User: A tryptophan on one of the target's helices lies between the binder's helix and its third strand. The target is an SGNH domain-containing protein from Dermacoccus sp. 147Ba, possibly just one domain of it, and the binder is a 63-residue minibinder.

Target: MKSSNAKVVVWSMGGWDVYDHYVDGKVLKEQSPEYARYYRSRLEKGLAAFGPKTQVFIPKVACYDQPKFEVEGQDLALDRNDPARAKALNAIIDDFAKAHSDRVHAVDPSSWLCKDGKPIEKIDGKVVREDGVHYTSDGAKKFWAWLMPQLKSHL

Starting binder: RLLVTIVLYRSNPNGKRKIKKLVEKEVDEDEVVDVAAAAVAEFEEEEDGEDASFALIVKIQPV

Predicted structure:
């Protein structure tokens, strides 16, 4: 199977993972043990699908700073920008990588996306995340240029 | 040469899956950044209002 023979996988998850999830008729609070178990179970299933020798790189979430984003009277930016939620999600990712240290590598884009816990809007005069969440084309190039040297020892 | 496969993965708690192959291409090492970065723009397609997880998966293997 082609996917099971990959040397390296970069597994980028979306920014919706810092929100509470509705699962099987229940709200799982993002900072709860129930959420951590649910999210970890999802990670374990995904890892099993990549093949036993595949090296898996998971970028952590970094200093979201989304402008006000109202859906049905709720400002979704409040939770997305909450550093406690990012910390909780990143702890789940770090624990997963530690448990699978032979195969799973957490990488932390906050090293270049953030300064003192706040997002850097421009690098070399170019906007990297226009809405404080999603990479621009230039931001994506900087992300991959930063990431690629970390992957090379596994290729 | 490296084979780069880029997949957009969407899963929800009801077991329903969507897998969309965005790229499958043989490239030189110095082209990986450009190919992977270009796929990010297509990843920004998100569906609101569903219990779903989104992932961009970039697979790299020697040819």

How do they fit together?

Reply: That tryptophan is W144. The binder's third strand pairs with the target's backbone from K7 to G14, while its helix covers target Y135, A140, K141, W144 and M148. All structures and binding effects here are computed, and none is measured.

User: What does the mutant A37Y/K59R do? Binder A37 sits against target A140 and K141, and K59 against S3 and V9.

Reply: It is disfavored by the calculation, which finds no reliable binding mode. Tyrosine may be too large for the space under the helix, but either mutation could be responsible. The starting design remains the current lead.

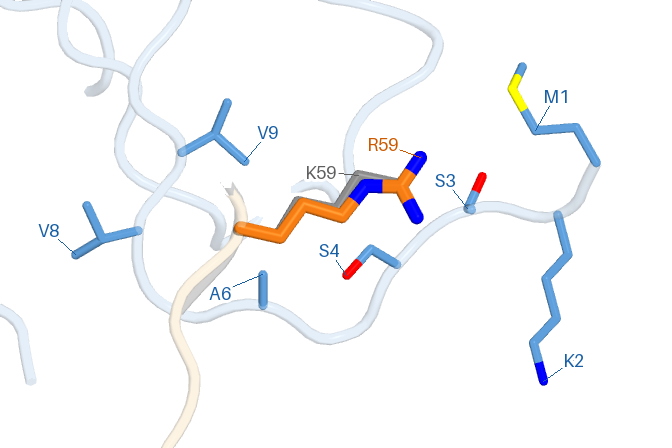
K59R near target S3, V8 and V9, with the old side chain gray, the new one orange and target residues blue. Here and below, any dashes link polar atoms that lie close in one sampled model; a bond that most other predictions lack is treated as absent in the text.

User: And L2I/S53G? Binder L2 grazes target L155, and S53 brushes D17, H21 and R42.

Reply: This mutant comes out behind in the prediction, with its placement uncertain. Glycine may loosen the pairing strand, though L2I could also contribute.

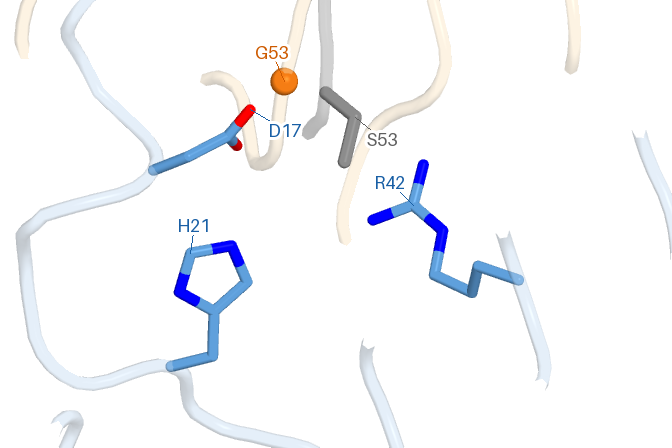
S53G beside target D17, H21 and R42.

User: What about E50P, at a binder loop position with no lasting target contact?

Reply: The modelled interface improves, and this becomes the current lead. P50 rests against target W16 and Y19, and its backbone hydrogen-bonds to H21. Proline probably suits these aromatic rings and may also steady the loop.

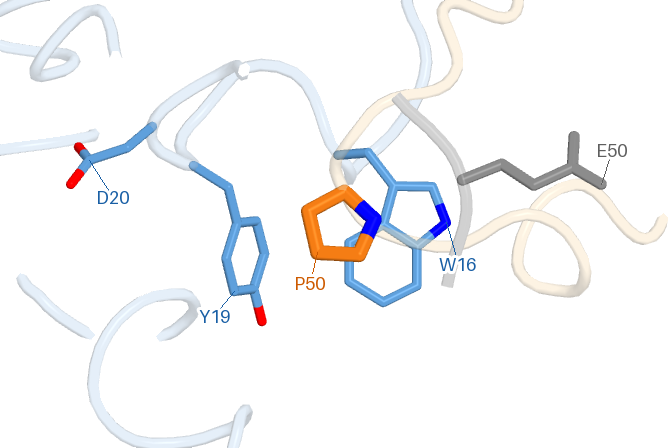
E50P near target W16, Y19 and D20, with the old binder overlaid on the new pose.

User: Binder I60 pairs through its backbone with target K7 and V8, and touches L155. What happens with I60A?

Reply: It is expected to reduce affinity sharply, and no dependable pose emerges. Alanine can make the same backbone bonds, so the likely cause is the loss of hydrophobic bulk anchoring this end of the strand. I60 stays.

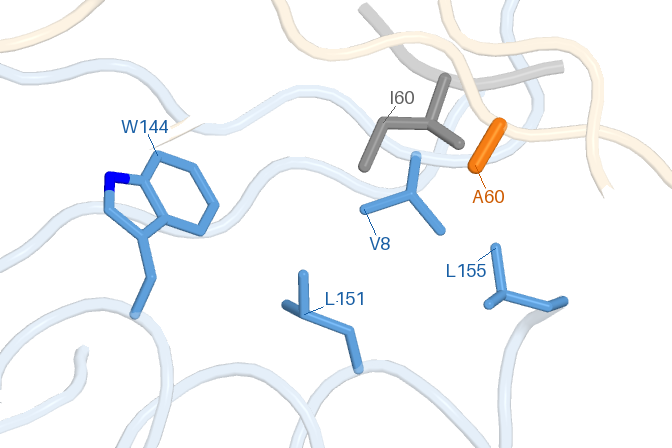
I60A among target V8, W144, L151 and L155.

User: In the current lead, binder E46 only skims target W16. How does E46R fare?

Reply: It is predicted to be neutral and is not kept. R46 reaches target H134, and binder K59 gains a hydrogen bond to the backbone of K2, without clear benefit. The tolerance of a charge reversal suggests a peripheral position.

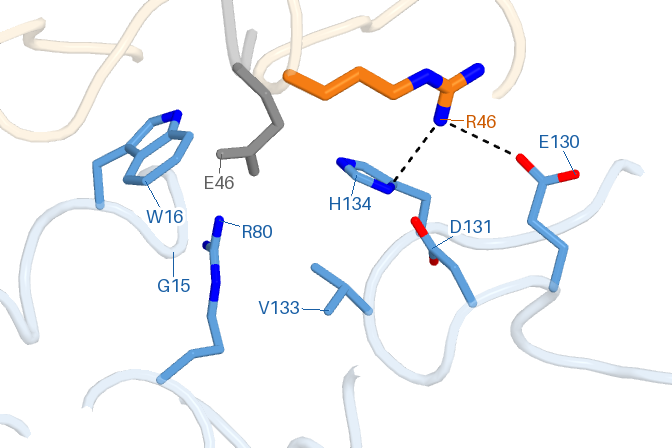
E46R with target residues including W16 and H134.

User: Binder V58 pairs with the backbone of target V10 and leans on W144. What does V58I do?

Reply: The calculation disfavors it, so valine stays. I58 keeps both contacts, while binder Q61 loses touch with target N5. The contacts offer little explanation, though the space beside W144 may be too tight for a larger residue.

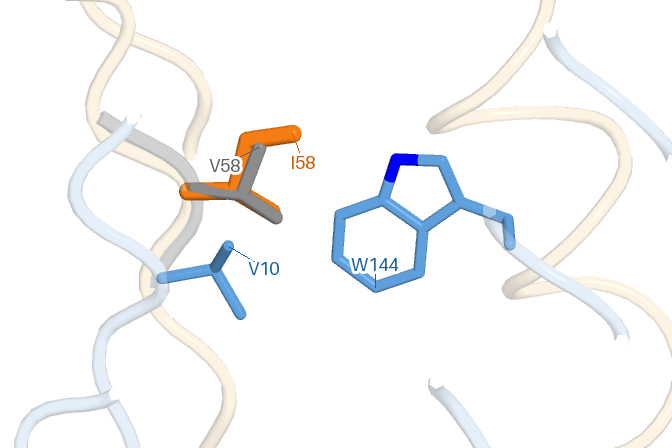
V58I next to target V10 and W144.

User: How about A36K/E45D? Binder A36 lies against target W144, and E45 lightly touches G14, G15, W16 and H134.

Reply: The modelled interface deteriorates badly. The pose shifts, K36 only grazes target S137, and D45 has no lasting contact. Despite gains elsewhere, binder V33 loses M148, and A37 loses A140 and K141. A long, charged lysine plausibly cannot fit where alanine meets the tryptophan, but its effect is not isolated.

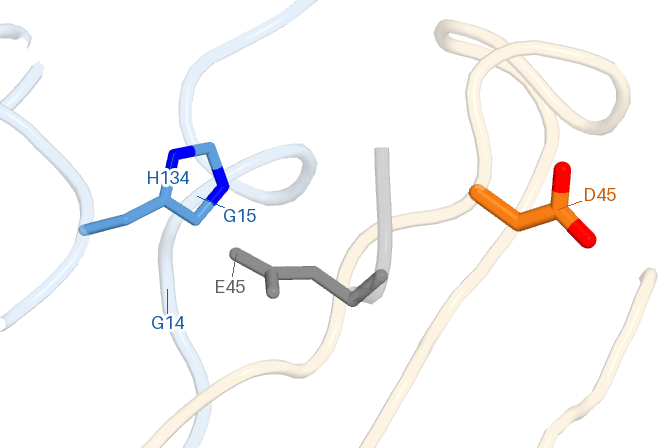
E45D near target G14, G15 and H134.

User: In the current lead, binder S53 touches and hydrogen-bonds to target R42, while V58 meets V10 and W144. What is the verdict on S53E/V58M?

Reply: It comes out behind in the prediction. E53 forms a salt bridge with target R42 and a hydrogen bond to Y38, and M58 keeps valine's contacts. However, binder V40 loses Y135 and A41 loses S137. Crowding at 58 would fit the V58I result, though E53 may share the cost.

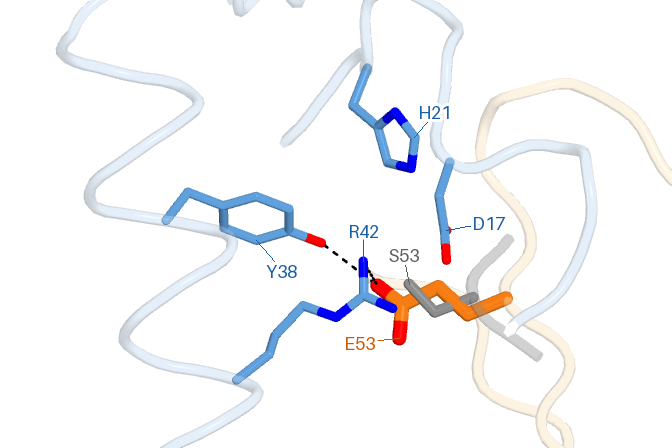
S53E with target D17, H21, Y38 and R42.

User: And A55Y/I60D? Binder A55 just brushes target W11 and S12, and I60 contacts K7, V8 and L155.

Reply: This pair is predicted to be strongly deleterious. In a shifted pose, Y55 meets target V9, W11 and F50, and D60 forms a salt bridge with K7. The backbone pairing at 60 disappears, and binder V40 leaves Y135 and A140. Losing isoleucine could suffice, given I60A, so the tyrosine is hard to judge.

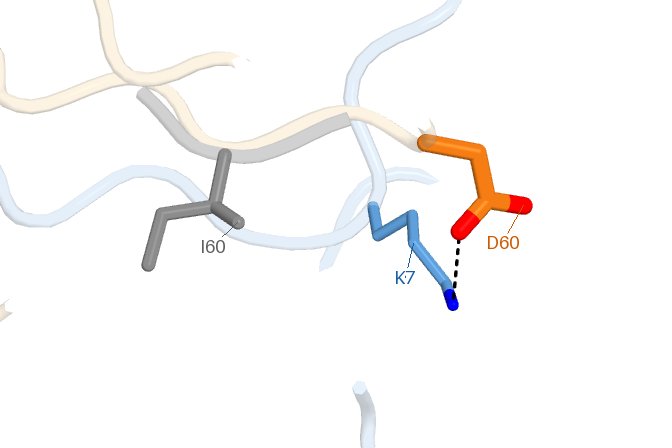
I60D beside target K7, with the old binder overlaid on the new pose.

User: What does E46L do at the binder position that skims target W16?

Reply: The prediction is essentially unchanged, and E46 stays. Leucine finds no regular partner. Binder E44 gains target H134 and K59 gains A6, while P50 loses Y19 and H21. These shifts may cancel, and the side chain at 46 again seems to matter little.

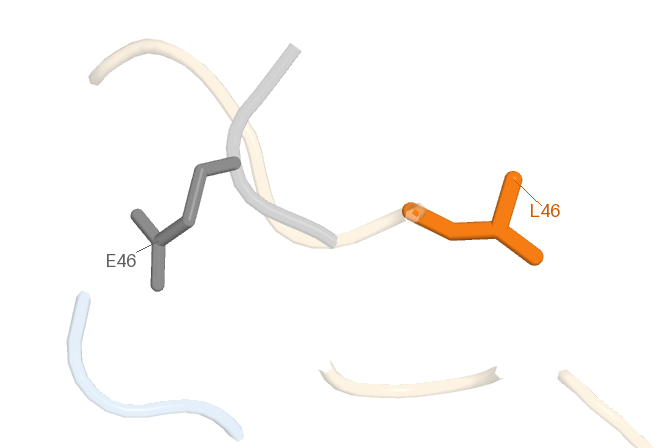
E46L with the old binder overlaid on the new pose and no target residue close enough to draw.

User: What about L56I/I60K? Binder L56 pairs with the backbone of target S12, and I60 with K7 and V8, beside L155.

Reply: The calculation strongly disfavors it and cannot place the binder reliably. Lysine brings a charge to a hydrophobic patch, near the positive K7. Along with alanine and aspartate, this suggests that 60 needs a sizeable nonpolar residue. The share of L56I is unknown.

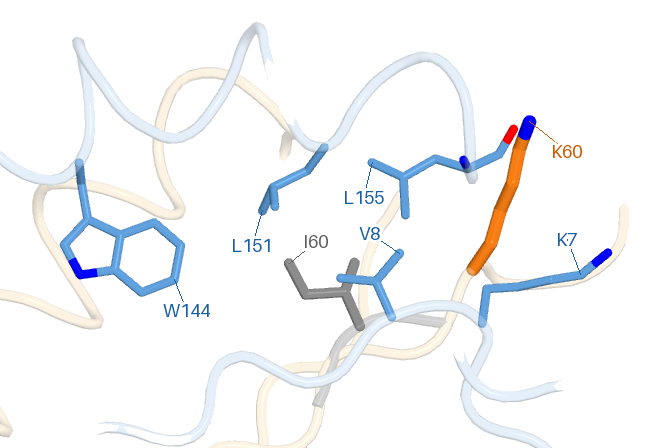
I60K overlaid on the earlier design's pose, among target K7, V8, W144, L151 and L155.

User: How does E45D/L56N fare? Binder E45 has light contacts around target G15 and H134, and L56 pairs with S12.

Reply: It is expected to reduce affinity. N56 keeps the backbone pairing, but D45 has no stable contact, and binder A41 and Q61 lose target S137 and N5. Asparagine suits strands less well than leucine, and aspartate has less reach than glutamate, so either could matter.

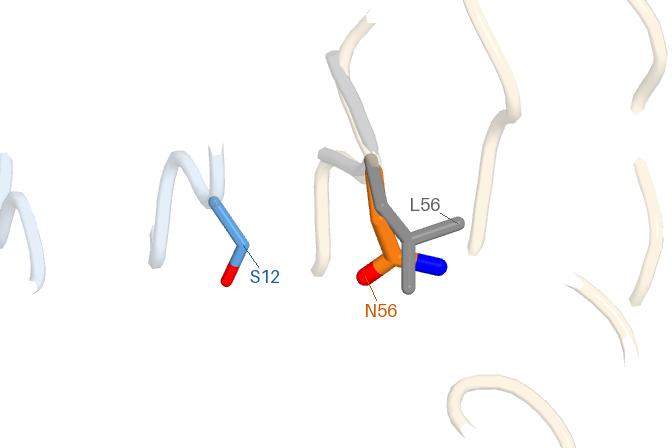
L56N opposite target S12.

User: Binder V33 contacts target W144, A145 and M148, and E45 skims the loops beside the strand. What happens with V33A/E45V?

Reply: The modelled interface deteriorates, so the current lead is still the E50P design. A33 keeps only W144, V45 finds no partner, and binder V40 loses Y135 and A140. The smaller alanine probably weakens the fit between the helices, although the mutation at 45 may contribute.

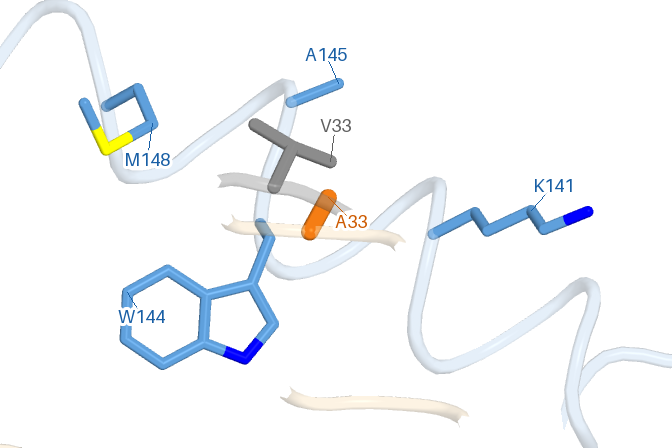
V33A facing target K141, W144, A145 and M148.

User: And A41L/K59T? Binder A41 touches target S137, and K59 lies along M1 and V9.

Reply: This mutant is favored by the calculation and becomes the current lead. L41 reaches target T136 as well as S137, and T59 keeps V9. Binder E29 gains K152 and E44 gains H134, although V33 trades M148 for K141 and I60 loses its backbone bond to K7. Leucine may fill spare room and threonine suits a strand, but their effects cannot be separated.

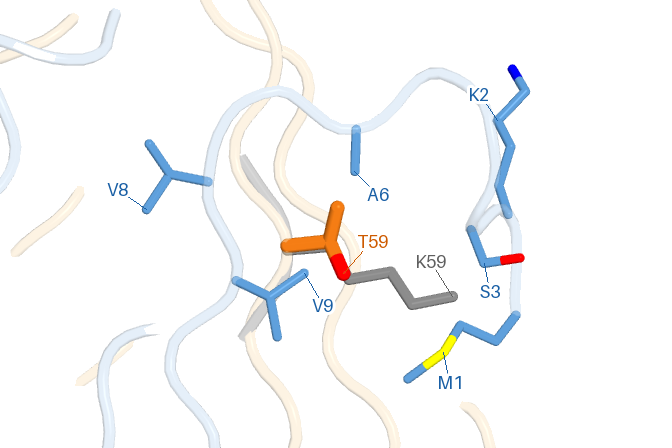
K59T near target M1, A6, V8 and V9.

User: What does K18T/S53L do? Binder K18 has no regular target contact, and S53 hydrogen-bonds to target R42.

Reply: It comes out far ahead in the prediction, and both mutations join the current lead. L53 nestles against target Y38, Y39 and R42, and binder E47 gains a hydrogen bond to the backbone of G15. The tyrosine rings and arginine's hydrocarbon stem plausibly suit leucine better than serine, glycine or glutamate. T18 still has no steady contact, which points toward L53, though no mutant tests it alone.

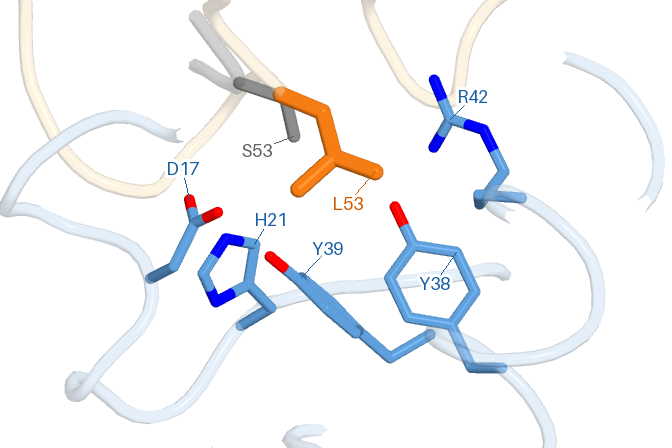
S53L among target D17, H21, Y38, Y39 and R42.

User: How about A55D, where the binder's alanine lightly touches target W11 and S12?

Reply: It is predicted to be deleterious and is dropped. D55 hydrogen-bonds to target W11 and forms a salt bridge with R42, but it also sits near the negative D17, and binder E47 loses its bond to G15. Repulsion and the cost of taking a charge out of water may outweigh the new bonds.

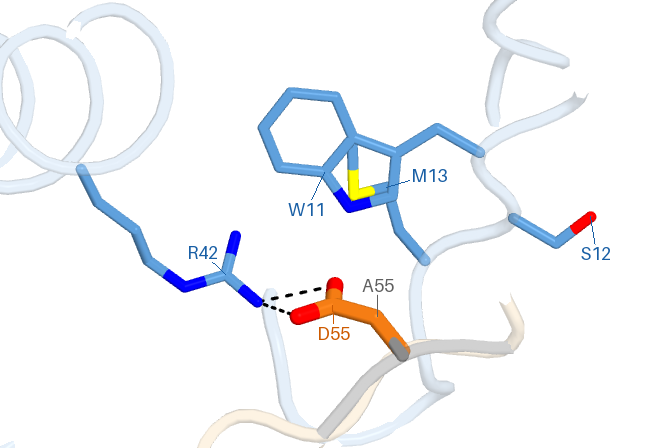
D55 from the A55D mutation, with target W11, S12, M13 and R42.

User: Binder V40 rests against target Y135 and A140. What is the effect of V40T?

Reply: Predicted affinity stays about level, so V40 remains. T40 keeps both contacts and adds a hydrogen bond to W144, while binder L41 gains Y135 and A140. Threonine has valine's shape, and the new bond may only repay the cost of burying its hydroxyl.

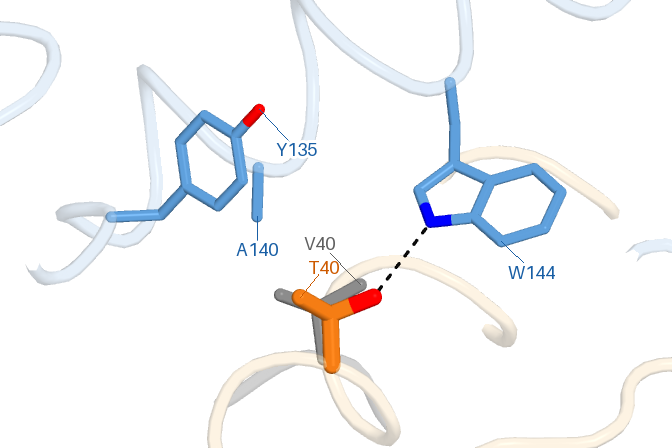
V40T beside target Y135, A140 and W144.

User: And T5I/E44Q? Binder T5 makes no lasting target contact, while E44 touches target H134 and Y135 and hydrogen-bonds to the Y135 backbone.

Reply: The pair is predicted to be neutral and is not adopted. I5 finds no partner, Q44 reproduces the glutamate's contacts, and binder E47 loses target W16. Reach and hydrogen bonding seem to count for more than charge at 44.

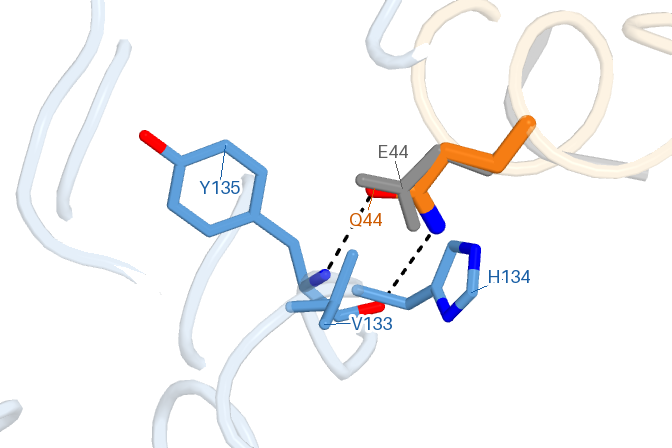
E44Q near target V133, H134 and Y135.

User: Which design is best overall?

Reply: The one carrying K18T/A41L/E50P/S53L/K59T. It comes out far ahead of the start in the prediction, with a confidently modelled interface.

Final binder: RLLVTIVLYRSNPNGKRTIKKLVEKEVDEDEVVDVAAAAVLEFEEEEDGPDALFALIVTIQPV

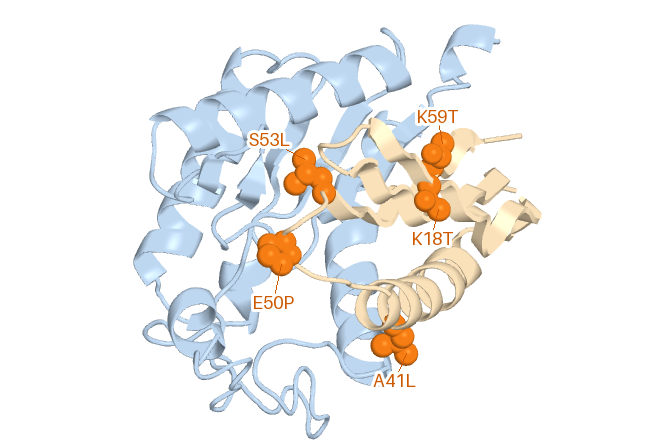
The final complex, with the target pale blue, the binder pale orange and the side chains that differ from the start as orange spheres.

User: What does this target want from a binder?

Reply: The predictions favor a strand whose backbone at binder positions 54, 56, 58 and 60 pairs with target G14, S12, V10 and V8. The clearest side-chain requirement is a sizeable hydrophobic residue at 60, where isoleucine meets target W144 and L155. Valine is preferred at 58 over larger residues.

On the binder's helix, they favor compact nonpolar residues around target W144 and A140: V33, A36, A37 and V40, with threonine tolerated at 40. Glutamate or glutamine at 44 can bond to the Y135 backbone, while 46 is permissive. Proline at 50 suits target W16 and Y19. Leucine at 53 against Y38, Y39 and R42 looks valuable, as does the L41/T59 pair, though that evidence comes from double mutants.

The predictions argue against shrinking or charging position 60 and against aspartate at 55. Less certainly, they discourage bulk at 36 and 37, a smaller residue at 33, and replacing E45 or L56. A new salt bridge is not enough here, as the mutants that form one at 53, 55 or 60 all come out behind in the prediction.